How does a small helical protein hold on to a surface that offers hydroxyl groups, exposed backbone, greasy patches and charges of both signs? Burying the nonpolar parts pays only if the neighboring polar groups find partners to replace their water. This is the problem posed by our target, a zinc finger protein from Eubacteriales. Structures and binding effects here all come from computer prediction, with no bench measurement behind them.

Target sequence: MNKSREIVCIVCPNGCRMNVAYDENNEVTLVENASCKKGEEYAVNEIQFPKRSITSTVGVINGVLPLVSVRTDKPIPKEKISAALDEIKKIRLEAPVTFHQIIINDLLGTGAQLISTKEVTKVEKL

Starting 79-residue minibinder: SSEDLYENMGDIIEFLEYDELTEEEREEFIYFFFDLLEIGGLSKEQLEELKKKVENSNIKNKEQLIKRIEIYIEKAENS

Structure prediction before any mutation:
């Protein structure tokens, strides 16, 4: 009937170790050891809405940096994160990369875009 | 797969070594690193190797990341 899980809060550096009780419908019934309201909300969302934003890198060809940071513009289902990281890892961008460049318009059918979070200019040859 | 997750987490550690990161960018990558630890699926051996990689890195937030990884090593020992 009731299930429980230990969740380590990521909201702050303290990393509170919370015990979360929930039912068979993934409705949280109790959160123990949360130090703040944001930590409690994180624990509830972790059980009830298991979605994550992705932050990663992709390779850049001919850029002043060999990598550029990327993120999803909204959370995606937790079960799709591994496949999404595999897809992101395959990407190679040709410099220049502009700020908020759309790299994937619809990541794995989730409706989320993959966008750059940094500008990478092209390497100049002398 | 857990090997792909491990490799991606290693790439995050390498990216955190960049001096060009703003504090906001650094925090975003650290939060995602923590998020991946919480998602789970890494073996104790993989977690120990991530800890070593952080220890050997030049990143500013070593102690924070190490303490966090140790929580998951402890959890892996009890599973």
């Amino acid at each position: 009937m009731n299930k429980s899980r230990e969740i380590v809060c990521i909201v702050c550096p303290n990393g509170c170790r919370m015990n979360v009780a929930y039912d068979e419908n993934n409705e949280v019934t109790l959160v123990e050891n949360a130090s703040c309201k944001k930590g409690e909300e994180y624990a509830v969302n972790e059980i009830q809405f298991p979605k994550r934003s992705i932050t990663s890198t992709v390779g850049v060809i001919n850029g002043v940096l060999p990598l550029v940071s990327v993120r999803t513009d909204k959370p995606i289902p937790k079960e799709k994160i591994s496949a999404a990281l595999d897809e992101i890892k395959k990407i190679r961008l040709e410099a220049p990369v502009t700020f908020h460049q759309i790299i994937i318009n619809d990541l794995l059918g989730t409706g989320a875009q993959l966008i750059s979070t940094k500008e990478v200019t092209k390497v100049e040859k002398l | 797969s857990s090997e792909d997750l491990y490799e991606n987490m290693g790439d995050i550690i390498e990216f955190l070594e960049y001096d060009e990161l703003t504090e906001e960018e650094r925090e975003e990558f650290i939060y995602f690193f923590f998020d991946l630890l919480e998602i789970g699926g890494l073996s104790k051996e993989q977690l120990e190797e991530l800890k070593k990689k952080v220890e050997n890195s030049n990143i500013k937030n070593k102690e924070q990341l190490i303490k966090r990884i140790e929580i998951y090593i402890e959890k892996a020992e009890n599973s």

Binder helices 1 and 2 meet the target strand around Thr55, Ser56 and Thr57 and the target helix carrying Ser82, Leu85, Asp86 and Lys89. Helix 4 lies by target Val8, Arg17 and a cysteine-bearing loop. Mutations are always in the binder, and each variant is built from and compared with the incumbent, the best design so far.

Q: What does Phe15Tyr/Lys75Ile do to the starting design?

A: Predicted binding is essentially unchanged, so neither mutation is kept. Tyr15, in helix 1, covers target Thr57, Leu67 and Ser69 just as phenylalanine does. Ile75, in helix 4, gives up the lysine's salt bridge and backbone hydrogen bond to target Glu6, while binder Arg68 gains a bond to the backbone of target Cys12.

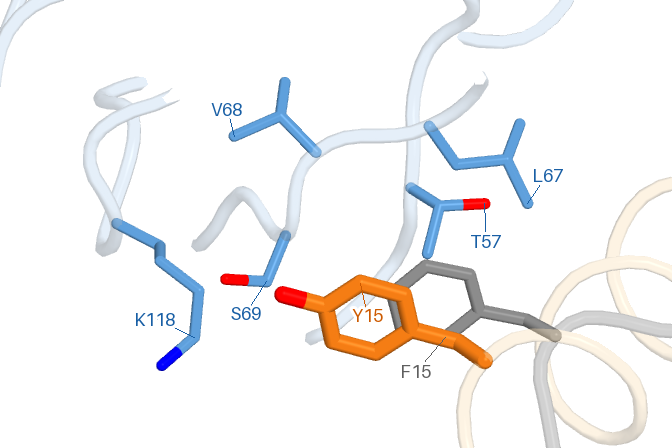
Phe15Tyr near target Thr57, Leu67 and Ser69, with the old side chain gray, the new one orange and target residues blue. Only one of the repeated predictions is pictured each time, with dashes for its possible hydrogen bonds; the text goes by what most predictions agree on, which may be fewer bonds.

Q: How does Tyr31Phe/Glu38Lys/Arg68Leu fare?

A: It is predicted to bind worse and is dropped. In the incumbent, Tyr31 only grazes the target, Glu38 in helix 2 pairs with target Arg5, and Arg68 bonds to the backbone of target Cys9. The variant has no reliable pose, but lysine might repel Arg5, and leucine's side chain cannot donate a hydrogen bond.

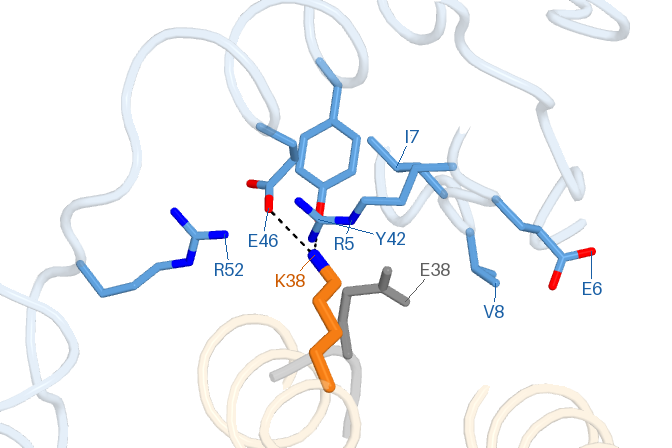
Glu38Lys near target Arg5, Ile7 and Val8.

Q: What follows from Leu5Glu/Phe15Tyr/Arg68His?

A: The trio is predicted to strengthen binding and becomes the incumbent. In helix 1, a leucine that scarcely reaches target Leu85 becomes a glutamate hydrogen-bonded to target Ser82. Tyr15 keeps its packing and now bonds to target Ser69, while His68 loosens the arginine's hold on target Val8 and Cys9. The new polar pairings plausibly explain the gain, though no mutation is isolated.

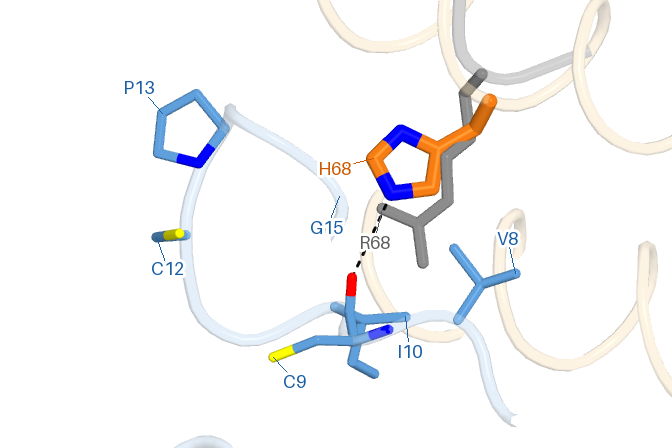
Arg68His near target Val8, Cys9, Cys12 and Pro13.

Q: What about Glu7Arg/Leu21Ser/Phe29Leu?

A: Predicted binding is much worse, with no trustworthy pose, and the incumbent stays. Leu21 is a loop residue without steady target contact, but Glu7 lies against target Lys89, and Phe29 in helix 2 spans target Thr55, Ser56, Thr57 and Ser69. Charge repulsion at position 7 and the loss of a broad ring at 29 are both possible causes.

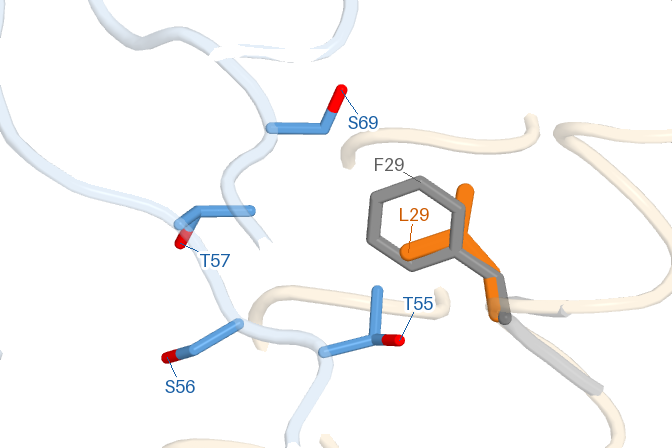
Phe29Leu near target Thr55, Ser56, Thr57 and Ser69.

Q: How does Asn8Gln/Tyr15Ala compare?

A: It is predicted to weaken binding greatly and is discarded. Asn8, in helix 1, bonds to target Ser56, Lys89 and the Thr55 backbone, a network glutamine may not reproduce. Alanine removes the ring covering target Thr57 and Leu67. Without a dependable pose, the two effects cannot be separated.

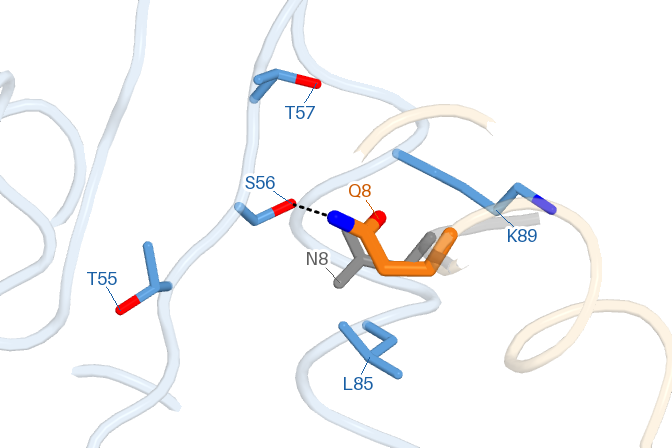
Asn8Gln near target Thr55, Ser56, Leu85 and Lys89.

Q: What happens with Glu20Tyr/Phe29Leu?

A: This pair is predicted to bind worse, has no convincing pose and is not kept. Glu20, in a loop, only brushes target Lys118. Phe29Leu has now accompanied losses with different partners, which suggests that leucine covers the target strand less well than a flat ring.

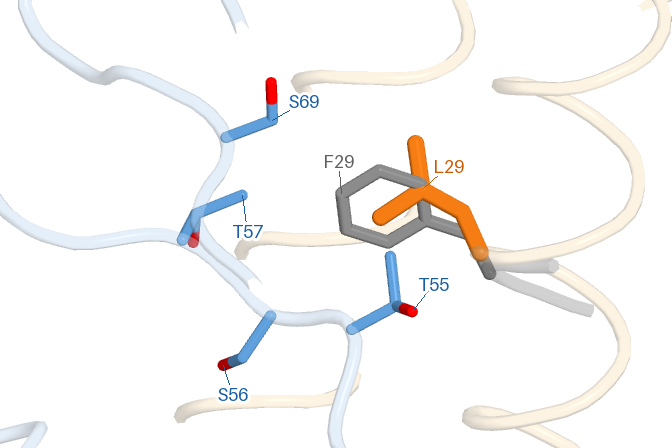
Phe29Leu beside target Thr55, Ser56, Thr57 and Ser69.

Q: What is the effect of Tyr15Pro/Leu36Arg?

A: The variant is predicted to bind far worse and is rejected. Proline removes the ring from target Thr57, Leu67 and Ser69 and tends to disrupt helices. Arginine puts a charge where Leu36, in helix 2, meets nonpolar target Leu85. Either could explain why no credible pose emerges.

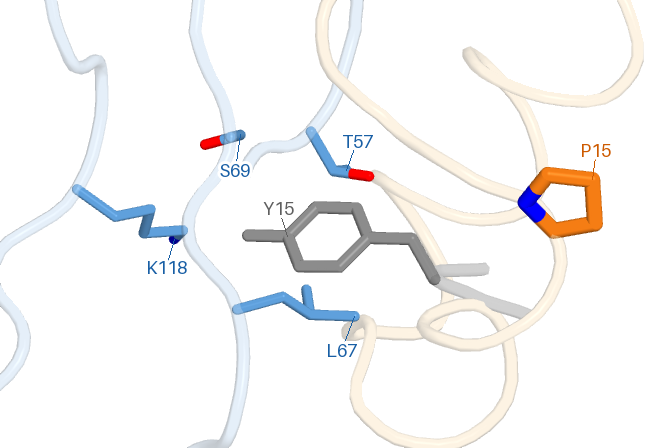
Tyr15Pro near target Thr57, Leu67 and Ser69, with the variant laid onto the earlier design's pose.

Q: And Tyr15Leu/Ile71Leu?

A: These mutations are predicted to weaken binding sharply, leaving the pose uncertain and the incumbent in place. Ile71, in helix 4, rests on target Val8 and Arg17, where a differently branched side chain may fit poorly. At position 15, alanine, proline and leucine all accompany large losses, hinting that an aromatic ring matters, although each comes with another mutation.

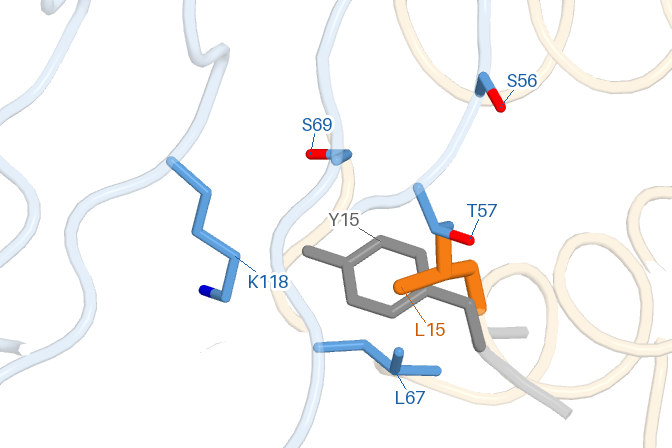
Tyr15Leu near target Thr57, Leu67 and Ser69.

Q: What comes of Asp11Lys/Asn78Glu?

A: The pair is predicted to bind better, and both carry forward. In helix 1, position 11 trades a salt bridge with target Lys89 for a hydrogen bond to the backbone of target Thr57, while binder Asp4 and Glu7 take up Lys89. In helix 4, an asparagine with no steady contact becomes a glutamate paired with target Arg17. The gain may come from adding partners while keeping Lys89 satisfied.

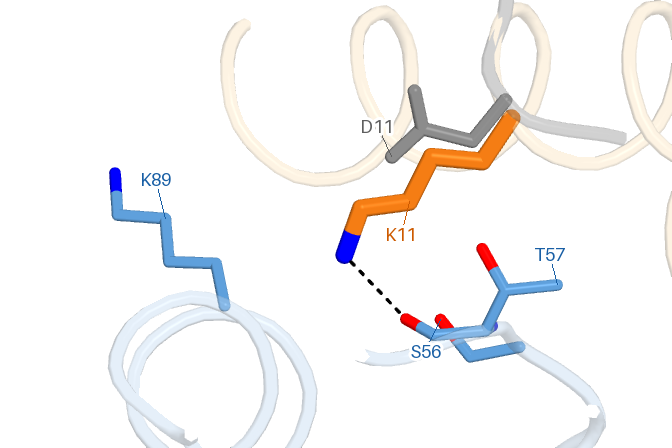
Asp11Lys near target Ser56, Thr57 and Lys89.

Q: How does Asp4Tyr/Glu20Asp/Glu28Tyr perform?

A: It is predicted to bind much worse and is set aside without a reliable pose. Asp4, in helix 1, pairs with target Lys89 but sits close to like-charged target Asp86. Glu28, in helix 2, lies on target Thr55, and Glu20 is peripheral. Bulky tyrosines may crowd positions 4 and 28.

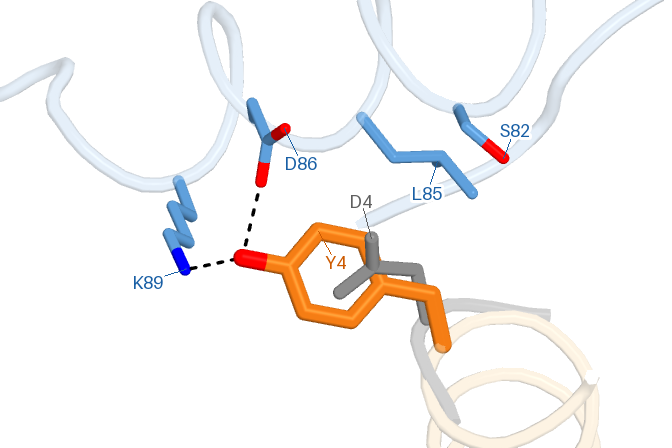
Asp4Tyr near target Ser82, Leu85, Asp86 and Lys89.

Q: What does Asn8Gln/His68Ala do?

A: Predicted binding weakens greatly, no firm pose appears, and the incumbent stands. By now His68 bonds to the backbone of target Cys9 and rests on target Gly15, a role alanine is unlikely to fill. Asn8Gln again alters a residue bonded to target Thr55 and Ser56, so it too is suspect.

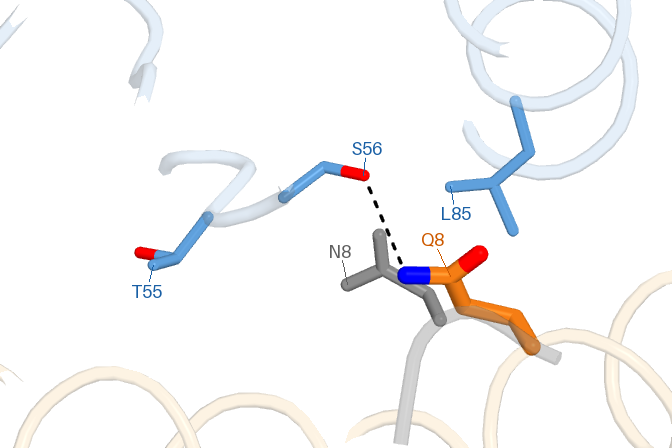
Asn8Gln near target Thr55, Ser56 and Leu85.

Q: What about Asp4Ser/Gln64His?

A: This variant is predicted to strengthen binding and takes over as incumbent. Ser4 replaces the like-charge encounter with target Asp86 by a hydrogen bond, and also bonds to target Lys89. His64, in helix 4, settles on target Pro13, which glutamine hardly reaches. Relieving repulsion with a compact side chain and setting a ring against proline could both contribute.

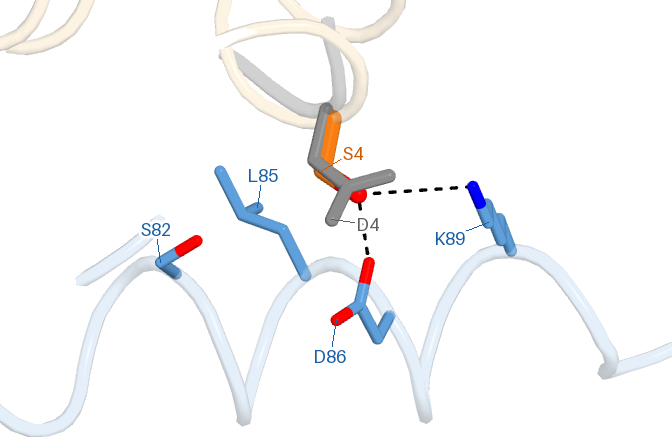
Asp4Ser near target Leu85, Asp86 and Lys89.

Q: How does Glu14Arg/Phe32Met/Ile39Ser turn out?

A: It is predicted to bind far worse, lacks a dependable pose and is dropped. Glu14 has no steady target contact. In helix 2, Phe32 nestles among target Ser53, Ile54, Thr55, Ile81 and Leu85, and Ile39 leans on target Lys78. Flexible methionine and small serine probably supply less well-fitted nonpolar surface.

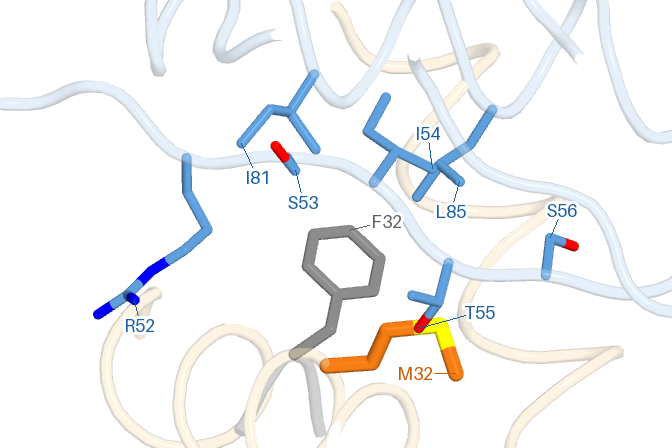
Phe32Met near target Ile54, Thr55, Ile81 and Leu85, with the variant laid onto the earlier design's pose.

Q: What results from Glu25Tyr/Leu36Val/Glu74Leu?

A: The set is predicted to weaken binding greatly and is not kept. Tyr25, in helix 2, touches target Thr117 but forfeits the salt bridge to target Lys118. Leu74, in helix 4, loses the one to target Arg17, and Val36 loses leucine's faint contact with target Ile81 and Leu85. The missing charge pairs are a likely cause.

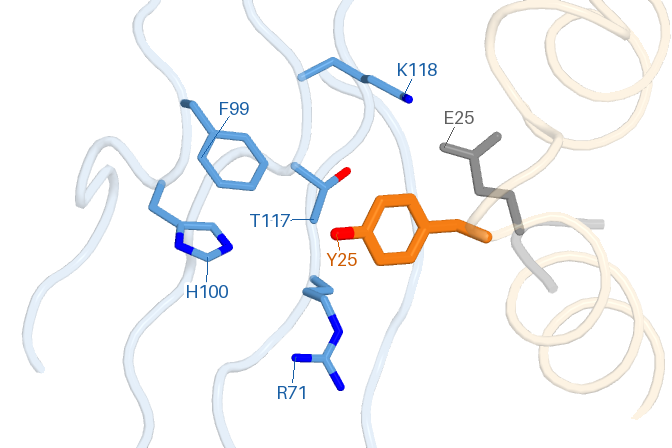
Glu25Tyr near target Thr117 and Lys118.

Q: And Ser4Gln/Glu28Met/Tyr72Glu?

A: Predicted binding is much worse, with no secure pose, so the incumbent remains. Glutamine may be too long for serine's place beside target Asp86, and methionine cannot keep Glu28's salt bridge to target Arg71. Glutamate also replaces the helix 4 ring that covers target Val8.

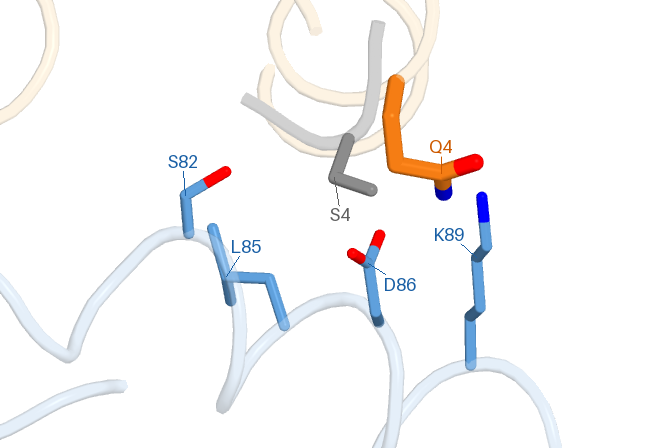
Ser4Gln near target Leu85, Asp86 and Lys89, with the variant laid onto the earlier design's pose.

Q: What does Asn8Glu/Phe34Leu/Glu38Asn do?

A: It is predicted to bind better and becomes the incumbent. Glu8 keeps target Ser56 and Leu85 but loses the bond to the Thr55 backbone. Leu34, in helix 2, sits on target Ile10 as phenylalanine does, and Asn38 exchanges the salt bridge with target Arg5 for a hydrogen bond to target Tyr42. These contacts do not clearly explain the gain. Since glutamate is accepted at position 8, length alone is unlikely to explain the Gln8 results.

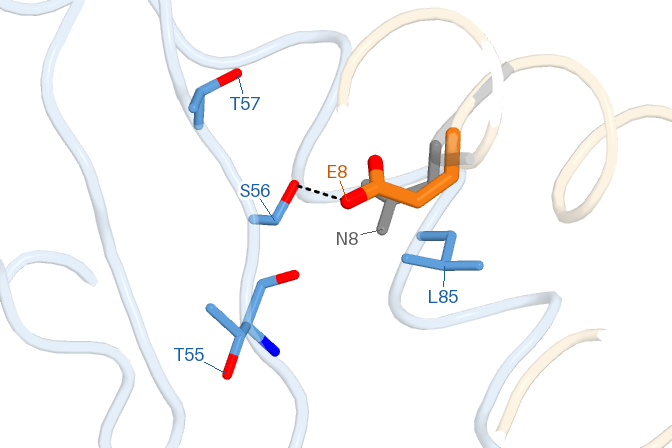
Asn8Glu near target Thr55, Ser56 and Leu85.

Q: How does Glu20Gln/Tyr31Met compare?

A: Predicted binding stays about level, and the incumbent is retained. Gln20 merely skims target Leu65 and Lys118, where glutamate has no steady contact. Met31, in helix 2, takes over tyrosine's packing on target Ile10, suggesting that this contact needs no ring.

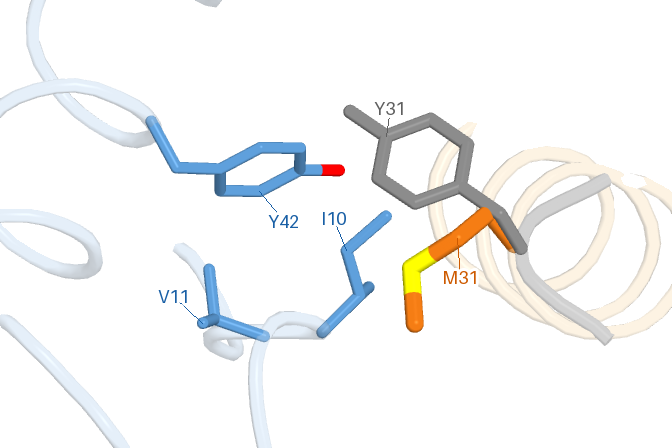
Tyr31Met near target Ile10, Val11 and Tyr42.

Q: What happens with Glu8Lys/His68Phe/Lys75Ile?

A: The variant is predicted to bind far worse and is discarded, despite new contacts. Lys8 leaves target Ser56 for Ser82 and Asp86, while binder Ser4 and Glu5 lose their packing on Ser82. Phe68 adds packing on target Val8 and Ile10 but cannot bond to the Cys9 backbone. Ile75 loses the salt bridge to target Glu6, as it does in the earlier neutral variant, so suspicion falls more on positions 8 and 68.

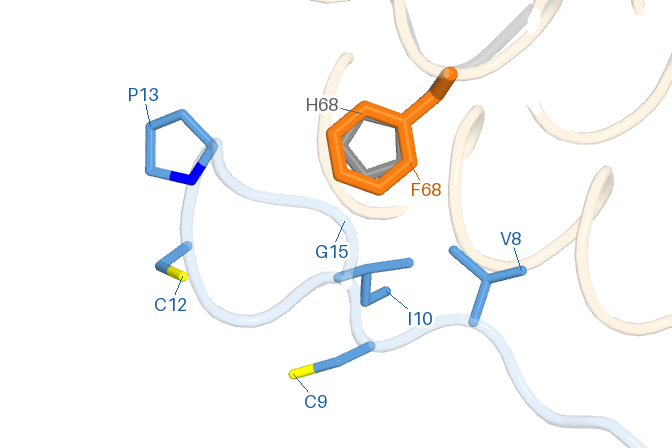
His68Phe near target Val8, Cys9, Ile10, Pro13 and Gly15.

Q: What is the effect of Glu5Gly/Lys75Pro?

A: The pair is predicted to weaken binding and is not adopted. Gly5 loses the hydrogen bond to target Ser82, Pro75 loses hold of target Glu6, Val8 and Arg17, and binder Glu78 parts from Arg17. Glycine and proline also disfavor helices, which may add to the cost.

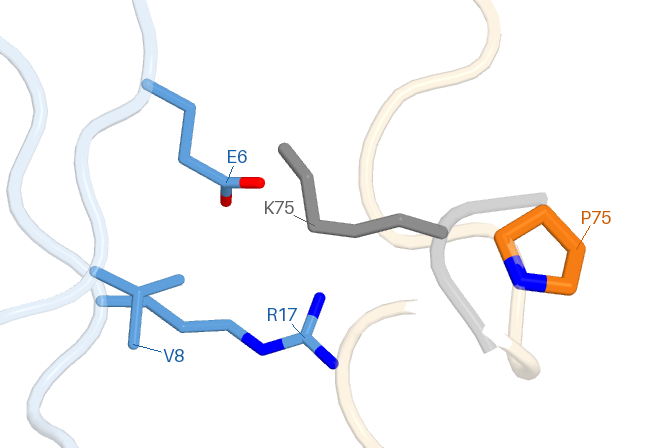
Lys75Pro near target Glu6, Val8 and Arg17.

The best design overall carries Asp4Ser/Leu5Glu/Asn8Glu/Asp11Lys/Phe15Tyr/Phe34Leu/Glu38Asn/Gln64His/Arg68His/Asn78Glu. It is predicted to bind far better than the start, with a confidently modelled interface.

Final sequence: SSESEYEEMGKIIEYLEYDELTEEEREEFIYFFLDLLNIGGLSKEQLEELKKKVENSNIKNKEHLIKHIEIYIEKAEES

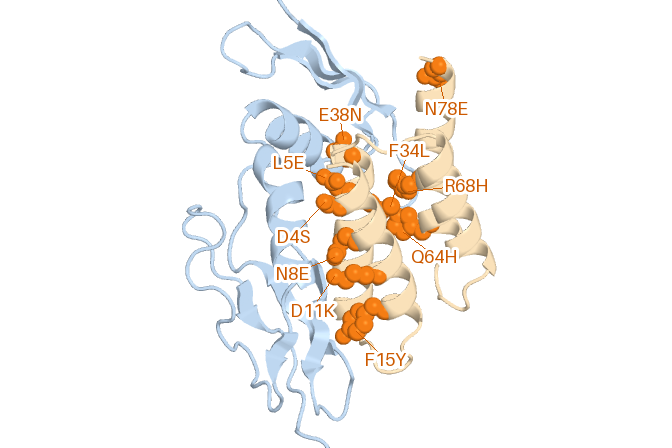
The whole final complex, with the target pale blue, the binder pale orange and side chains that differ from the start as orange spheres.

What does this target want? Because mutations always come in groups, the preferences are inferences. The predictions favor aromatic rings at binder positions 15, 29 and 32, covering the target surface around Thr55, Thr57, Leu67 and Leu85. They also favor nonpolar packing from binder Ile39 against target Ile81, and from binder Ile71 and Tyr72 against target Val8. Binder positions 31 and 34, over target Ile10, appear to accept either rings or aliphatic chains.

Around this core, the predictions favor matched polar groups: a small hydroxyl at binder position 4 for target Asp86, glutamates at 5 and 8 for target Ser82 and Ser56, and lysine at 11 for the target Thr57 backbone. Histidines suit 64 and 68, meeting target Pro13 and the Cys9 backbone. Acids at 7, 25, 74 and 78 answer target Lys89, Lys118 and Arg17. The changes to avoid are those that accompany predicted losses: removing the core rings, enlarging position 4, placing positive charge at 7, 8, 36 or 38, stripping the hydrogen-bond donor from 68, and putting glycine or proline into the contacting helices.